Engineer: This site on a Spirosoma transcriptional regulator puts an acidic loop among helices bearing both greasy and basic side chains. How does a nanobody satisfy all three?

Target: MSYDPHDRFRAAVRQLCRLPDTASALDITQAFVEVRTEMHCLLDSVEDDDVVPYIPAGRLVEEICKTELVAYLEGDDSALWRLRNKVKQAAKLLP

Starting nanobody: QVKLEESGGGLVQAGRSLRLSCAASEHTFGYWAMGWFRQAPGKERESVAVIRIRSGGPSYADSVKGRFTISRDNAKKTLYLQMNSLKPEDTAVYYCAAIRLGFEWYESWGQGTQVTVSS

Co-folded model of the target and the binder:
Amino acid sequence: MSYDPHDRFRAAVRQLCRLPDTASALDITQAFVEVRTEMHCLLDSVEDDDVVPYIPAGRLVEEICKTELVAYLEGDDSALWRLRNKVKQAAKLLP
Amino acid sequence: QVKLEESGGGLVQAGRSLRLSCAASEHTFGYWAMGWFRQAPGKERESVAVIRIRSGGPSYADSVKGRFTISRDNAKKTLYLQMNSLKPEDTAVYYCAAIRLGFEWYESWGQGTQVTVSS
């Protein structure tokens, strides 16, 4: 088990992306909640003078929560693919 | 939700300075950070400078390090951005923001103030 917040966040992203397309909405939601939780922990762990480069990833994860996750839960089957791609994008935005 | 109002923008020659102010309607002690963001025409809004509320430590985008300084006056409920050695590339609408982390990520934004730097 990693204590490094960067590794924990990346692990949460991998877990979400490994769920099968047939996974329940509960499983998808719980995995995304873990991604958001690990992003917030990461942001709190960053040294004060290093915070600015992390802001884009934090904002993207929150945007996904309000858009793609909502669309998925409302029955838009294509939203799951967009959600997974965008959480991967958030990981790539990290410095 | 805190209300934010920016001021201090304007037209200025390259190499000169401006100081932006952001007045908050209430204290922001419960927030994670406050910051300045900017958006140039046709570009995405980008972080310029952020100050952590609890620790007071500043962070800057690489493009402004050494030229811009973020600061707070808690008594006046005001956030500042001192912008020195301005370049045409700094031309943008500058927005003040307050960010709260908790159950949800909440962002409060001002209306923006235009900064135009002529060569």
């Amino acid at each position: 088990m990693s204590y490094d917040p960067h590794d924990r966040f990346r692990a949460a992203v991998r877990q979400l992306c490994r769920l099968p397309d047939t996974a329940s909405a509960l499983d998808i939601t719980q995995a995304f909640v873990e991604v958001r939780t690990e992003m917030h922990c990461l942001l709190d762990s960053v040294e004060d003078d290093d915070v600015v480069p992390y802001i884009p990833a934090g904002r993207l994860v929150e945007e996904i929560c309000k858009t793609e996750l909502v669309a998925y839960l409302e029955g838009d089957d294509s939203a799951l693919w967009r959600l997974r791609n965008k959480v991967k994008q958030a990981a790539k935005l990290l410095p | 939700q805190v209300k934010l109002e920016e001021s201090g923008g304007g037209l200025v020659q390259a190499g000169r300075s401006l100081r932006l102010s952001c007045a908050a309607s209430e204290h922001t002690f419960g927030y994670w950070a406050m910051g300045w963001f900017r958006q140039a025409p046709g570009k995405e809004r980008e972080s310029v400078a952020v100050i952590r509320i609890r620790s007071g430590g500043p962070s800057y985008a690489d493009s402004v390090k050494g030229r811009f300084t973020i600061s707070r006056d808690n008594a006046k409920k005001t956030l500042y951005l001192q912008m020195n050695s301005l370049k045409p590339e700094d031309t943008a609408v500058y927005y003040c923001a307050a960010i709260r982390l908790g159950f949800e990520w909440y962002e409060s934004w001002g209306q923006g103030t235009q900064v135009t730097v002529s060569s």

Analyst: We can compare swaps in the binder against the template, the best design so far. All structures and outcomes are computed, with no experimental test. Numbering is sequential along each chain, not an antibody scheme.

Engineer: Take S59R with L101I. In CDR2, S59 packs against and hydrogen-bonds to the backbone of target D49, V51 and V52. In CDR3, L101 rests on target L43.

Analyst: Predicted affinity is far lower, and no reliable pose emerges. Arginine may not fit serine's tight niche, though the isoleucine could also be responsible.

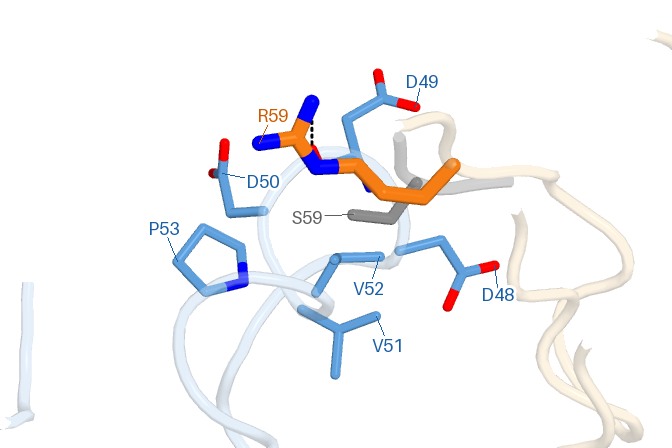
S59R beside target D49, V51 and V52, with the old side chain gray, the new orange and the target blue. Here and below, any dashes link polar atoms that lie close in one sampled model; the text counts only contacts that most of the models share.

Engineer: What about G57N and P58F in CDR2? Both old residues graze target D48, and P58 also D49.

Analyst: The modelled interaction gets much weaker. N57 packs on target D48, but binder R52 loses its hydrogen bond to the target's V46 backbone. Replacing glycine and proline may reshape the loop.

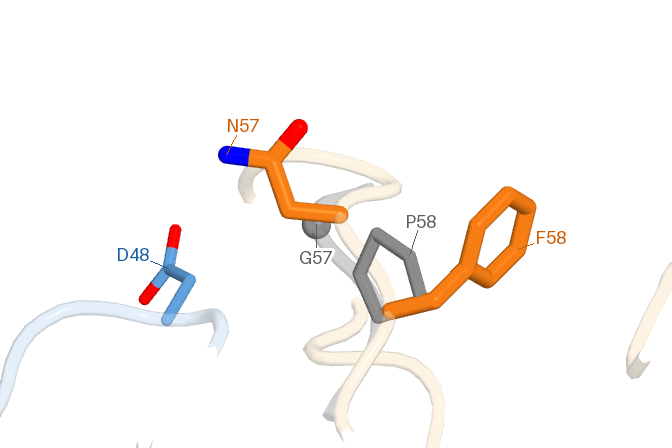
G57N and P58F near target D48.

Engineer: And A33I with P58K? A33, in CDR1, has no steady contact, while P58 skims the acidic loop.

Analyst: Predicted binding is improved, making this the template. I33 reaches target I55, and binder S47 and V50 gain packing on the target's V51, V52 and I55 patch. Fuller hydrophobic contact plausibly outweighs losses, including binder W32's bond to target D44. K58 hardly touches, but its charge may suit the nearby acids.

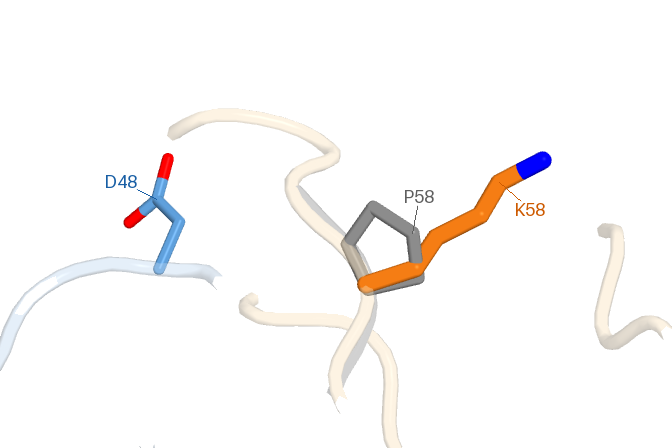
P58K near target D48.

Engineer: Next are K58T and, in CDR3, E104R. K58 brushes target D48 and D49, and E104 brushes target R36.

Analyst: This scores far below the template, with no dependable pose. Losing a positive charge near aspartates and adding one near arginine could both be unfavorable.

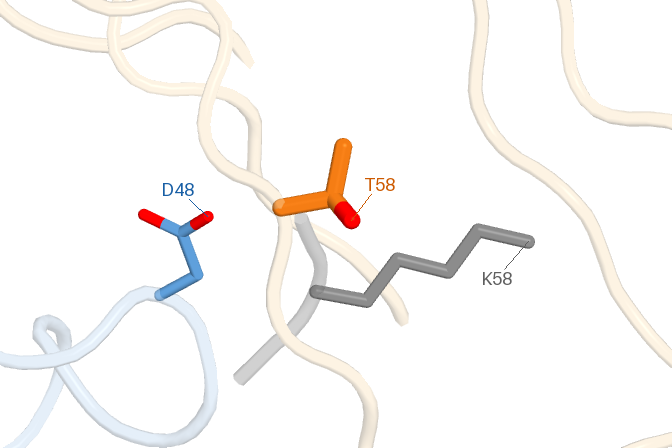
K58T near target D48.

Engineer: How about E104Q with E107Y? Beyond E104's light contact, CDR3's E107 packs on target R59 and forms a salt bridge with it.

Analyst: The pair is expected to hurt badly. The pose is uncertain, but neutralizing two acids facing target arginines probably sacrifices useful attraction.

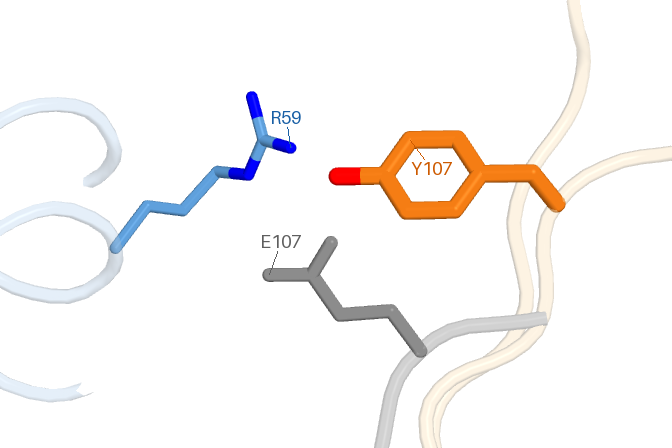
E107Y near target R59, overlaid on the template's pose.

Engineer: Then V50M and K58H? CDR2's V50 sits against target V51, V52 and I55, and K58 borders the acidic loop.

Analyst: Predicted binding is sharply reduced, without a trustworthy pose. Methionine may crowd the patch, and histidine gives up most of lysine's charge.

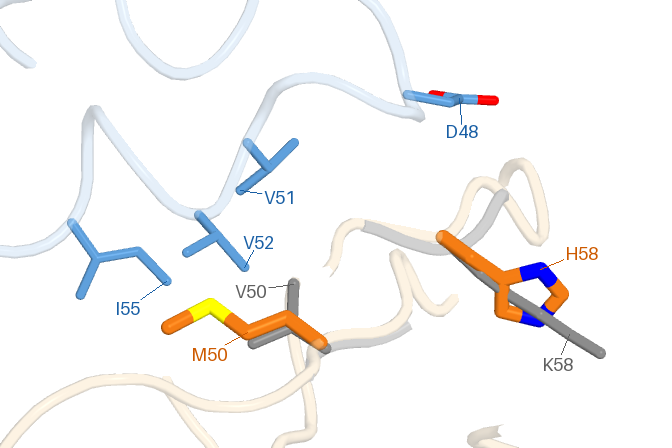
V50M and K58H near target D48, V51, V52 and I55, overlaid on the template's pose.

Engineer: Consider R54S in CDR2 and F103G in CDR3. R54 has no lasting contact, and F103 only grazes target R36.

Analyst: Predicted affinity is higher, so both carry forward. Neither new residue adds contact, but binder L101 now packs on target H40. Shedding the ring may let CDR3 settle, though the swaps' contributions cannot be separated.

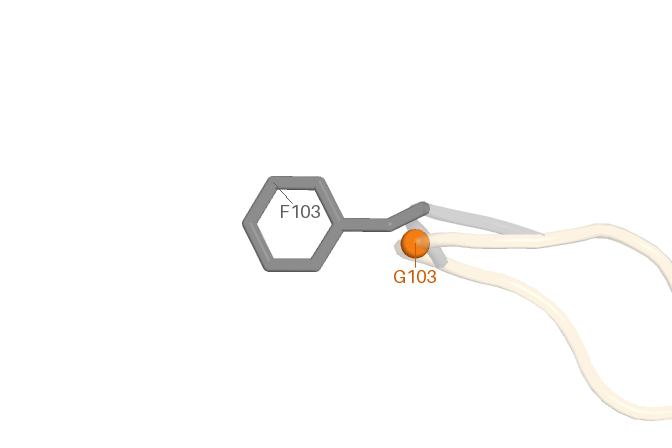
F103G, with no target residue close enough to draw.

Engineer: What of L101G with G103S? L101 now lies against target H40, L43 and D44, while G103 skims R36.

Analyst: The modelled interaction gets stronger, and this becomes the template. G101 has no steady contact, but S103's backbone hydrogen-bonds to target R36, binder R52 bonds to the target's L43 backbone, and binder E107 gains packing on target R59. Removing leucine may let polar groups approach more closely.

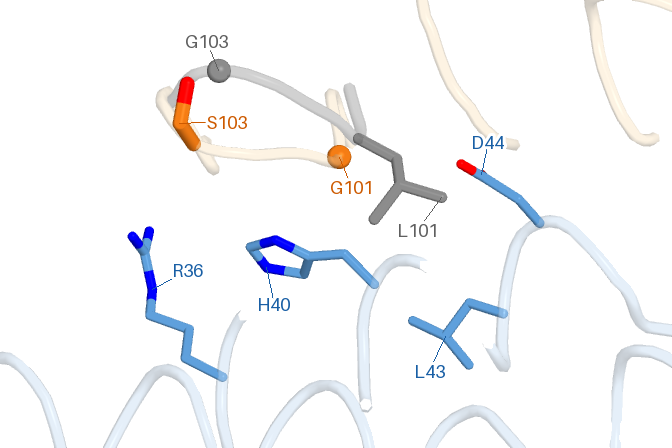
L101G and G103S near target R36, H40, L43 and D44.

Engineer: Suppose I33A and S103F, both restoring starting residues. I33 packs on target I55, and S103 bonds to target R36.

Analyst: Predicted affinity is much lower. F103 keeps the backbone bond, but A33 loses target I55, and binder R52 loses both bonds to the target's backbone. Binder W32 regains its bond to target D44, apparently too little compensation.

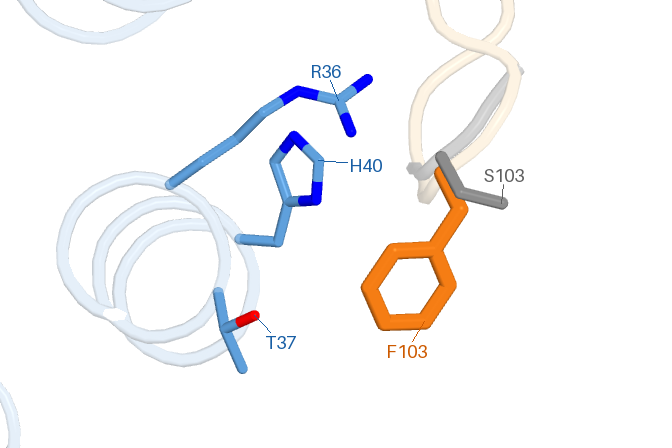
S103F near target R36, T37 and H40.

Engineer: And V50I with S103G? V50 covers target V51, V52 and I55, and S103 holds target R36 through its backbone.

Analyst: The variant scores well below the template. G103 retains the bond, while I50 loses target I55. The patch may be sensitive to shape, or glycine may loosen CDR3, but the contacts hardly explain so large a drop.

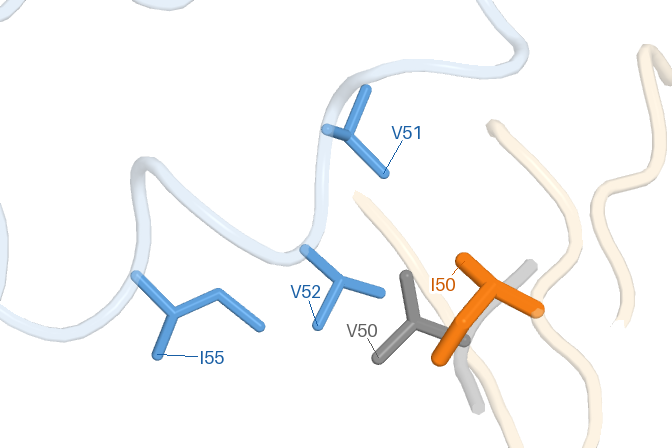
V50I against target V51, V52 and I55.

Engineer: Now R52Y and S55R in CDR2. R52 bonds to the backbone of target L43 and V46 and salt-bridges D48. S55 also hydrogen-bonds to target D48.

Analyst: Predicted binding is greatly reduced, and no convincing pose remains. An arginine at binder position 55 probably cannot replace the network that R52 and S55 make.

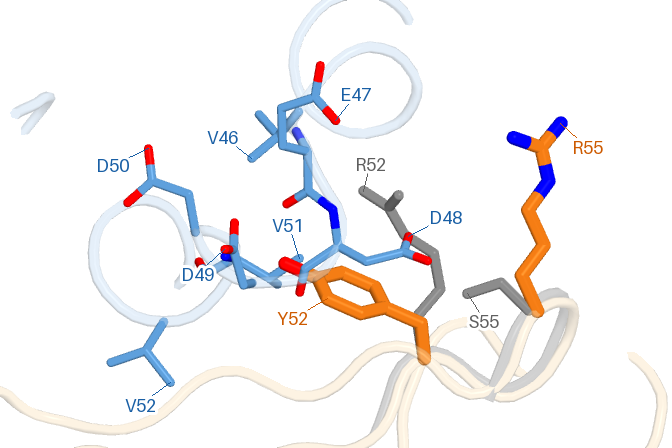
R52Y and S55R near target V46 through V52, overlaid on the template's pose.

Engineer: What happens with I33L and G102Y? I33 contacts target I55, while CDR3's G102 lightly touches target R36, H40 and E62.

Analyst: They are expected to hurt. L33 packs on target V51 and I55, and Y102 packs on target H40 and D44, hydrogen-bonding to the latter. Yet binder S103 loses its bond to target R36, suggesting the ring displaces CDR3.

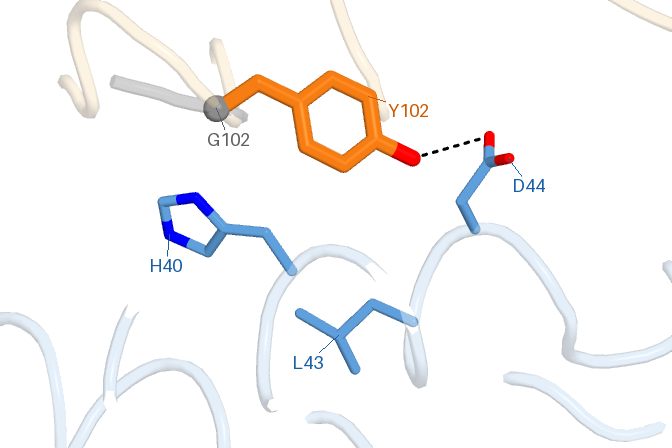
G102Y near target H40, L43 and D44.

Engineer: Take G57S and S59N. G57 grazes target D48, and S59 grips the backbone of target D49, V51 and V52.

Analyst: The modelled interaction gets far weaker. Both new residues bond to the target's D48 backbone, and N59 also to D50 and V51. However, binder V50 loses target V51 and V52, so the rearranged bonds may come at the expense of hydrophobic packing.

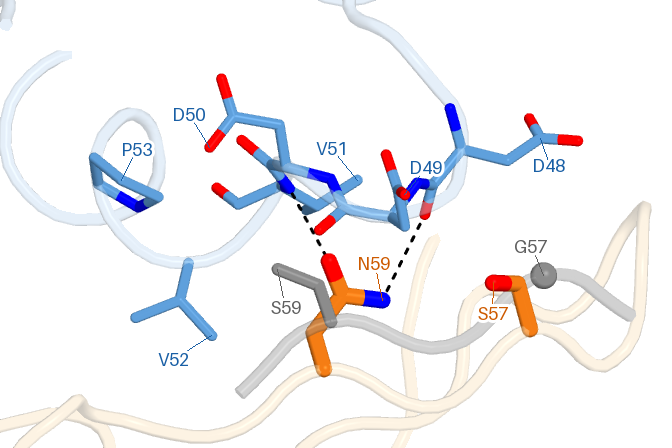
G57S and S59N along target D48 through P53.

Engineer: And R52N with G57N? R52 holds target D48 and the L43 and V46 backbone, whereas G57 scarcely meets D48.

Analyst: Predicted affinity is lower. Both asparagines hydrogen-bond to target D48, but the salt bridge and backbone bonds vanish, and binder V50 and S59 lose packing on target V51. Short neutral amides seem poor substitutes for arginine's reach and charge.

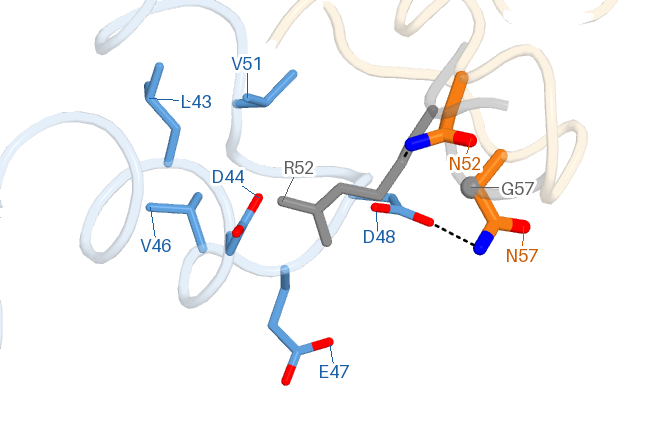
R52N and G57N near target L43, V46, D48 and V51.

Engineer: How do V50D and G102E fare? V50 lies on the greasy patch, and G102 skims target R36, H40 and E62.

Analyst: They score far below the template, with no credible pose. Burying aspartate against hydrophobic residues is probably costly, and glutamate may be repelled by target E62.

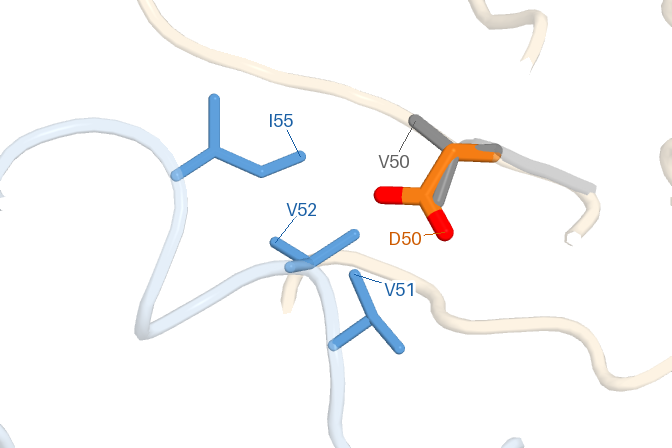
V50D near target V51, V52 and I55, overlaid on the template's pose.

Engineer: What about W32F and V50L? CDR1's W32 packs on target L43 and V51, and V50 on target V51, V52 and I55.

Analyst: Predicted binding is heavily reduced. Both new residues lose target V51, as does binder S59's packing, and binder S47 loses target V52. Hydrophobicity alone seems insufficient without matching shape.

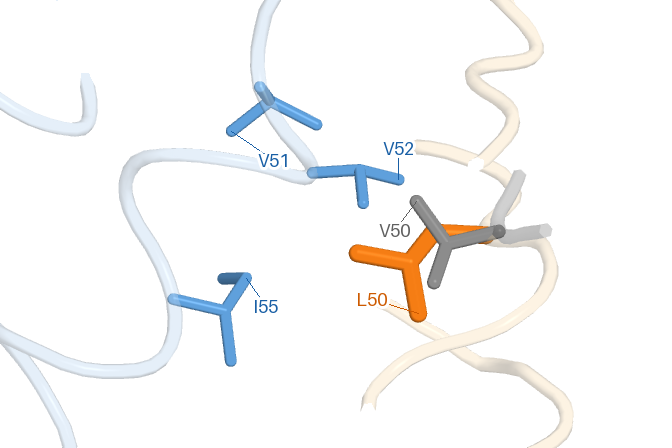
V50L against target V51, V52 and I55.

Engineer: Which design comes out on top?

Analyst: The template from round eight, carrying A33I, R54S, P58K, L101G and F103S. Its predicted affinity is far higher than the start's, and its modelled interface is confident.

Final nanobody: QVKLEESGGGLVQAGRSLRLSCAASEHTFGYWIMGWFRQAPGKERESVAVIRISSGGKSYADSVKGRFTISRDNAKKTLYLQMNSLKPEDTAVYYCAAIRGGSEWYESWGQGTQVTVSS

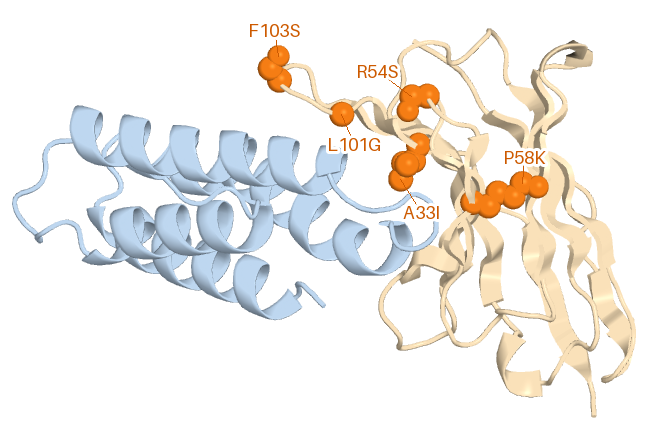
The final complex, with the target pale blue, the binder pale orange and changed side chains as orange spheres.

Engineer: So what does this target want?

Analyst: The predictions favor closely fitted hydrophobic side chains over target L43, V51, V52 and I55, supplied by binder W32, I33, F37 and V50. Along the acidic loop, they favor the binder's long, positive R52 and small hydrogen-bonding S55 and S59. Around target R59, they favor binder W105 and W109 for packing and E107 for charge. Small residues at binder positions 101 to 103 appear to help the backbone reach target R36.

Because the swaps come in pairs, individual credit remains an inference. Still, the predictions argue against reshaping or charging binder V50, enlarging G57, S59 or G102, removing the charges facing target D48 and R59, or adding contacts that displace existing ones.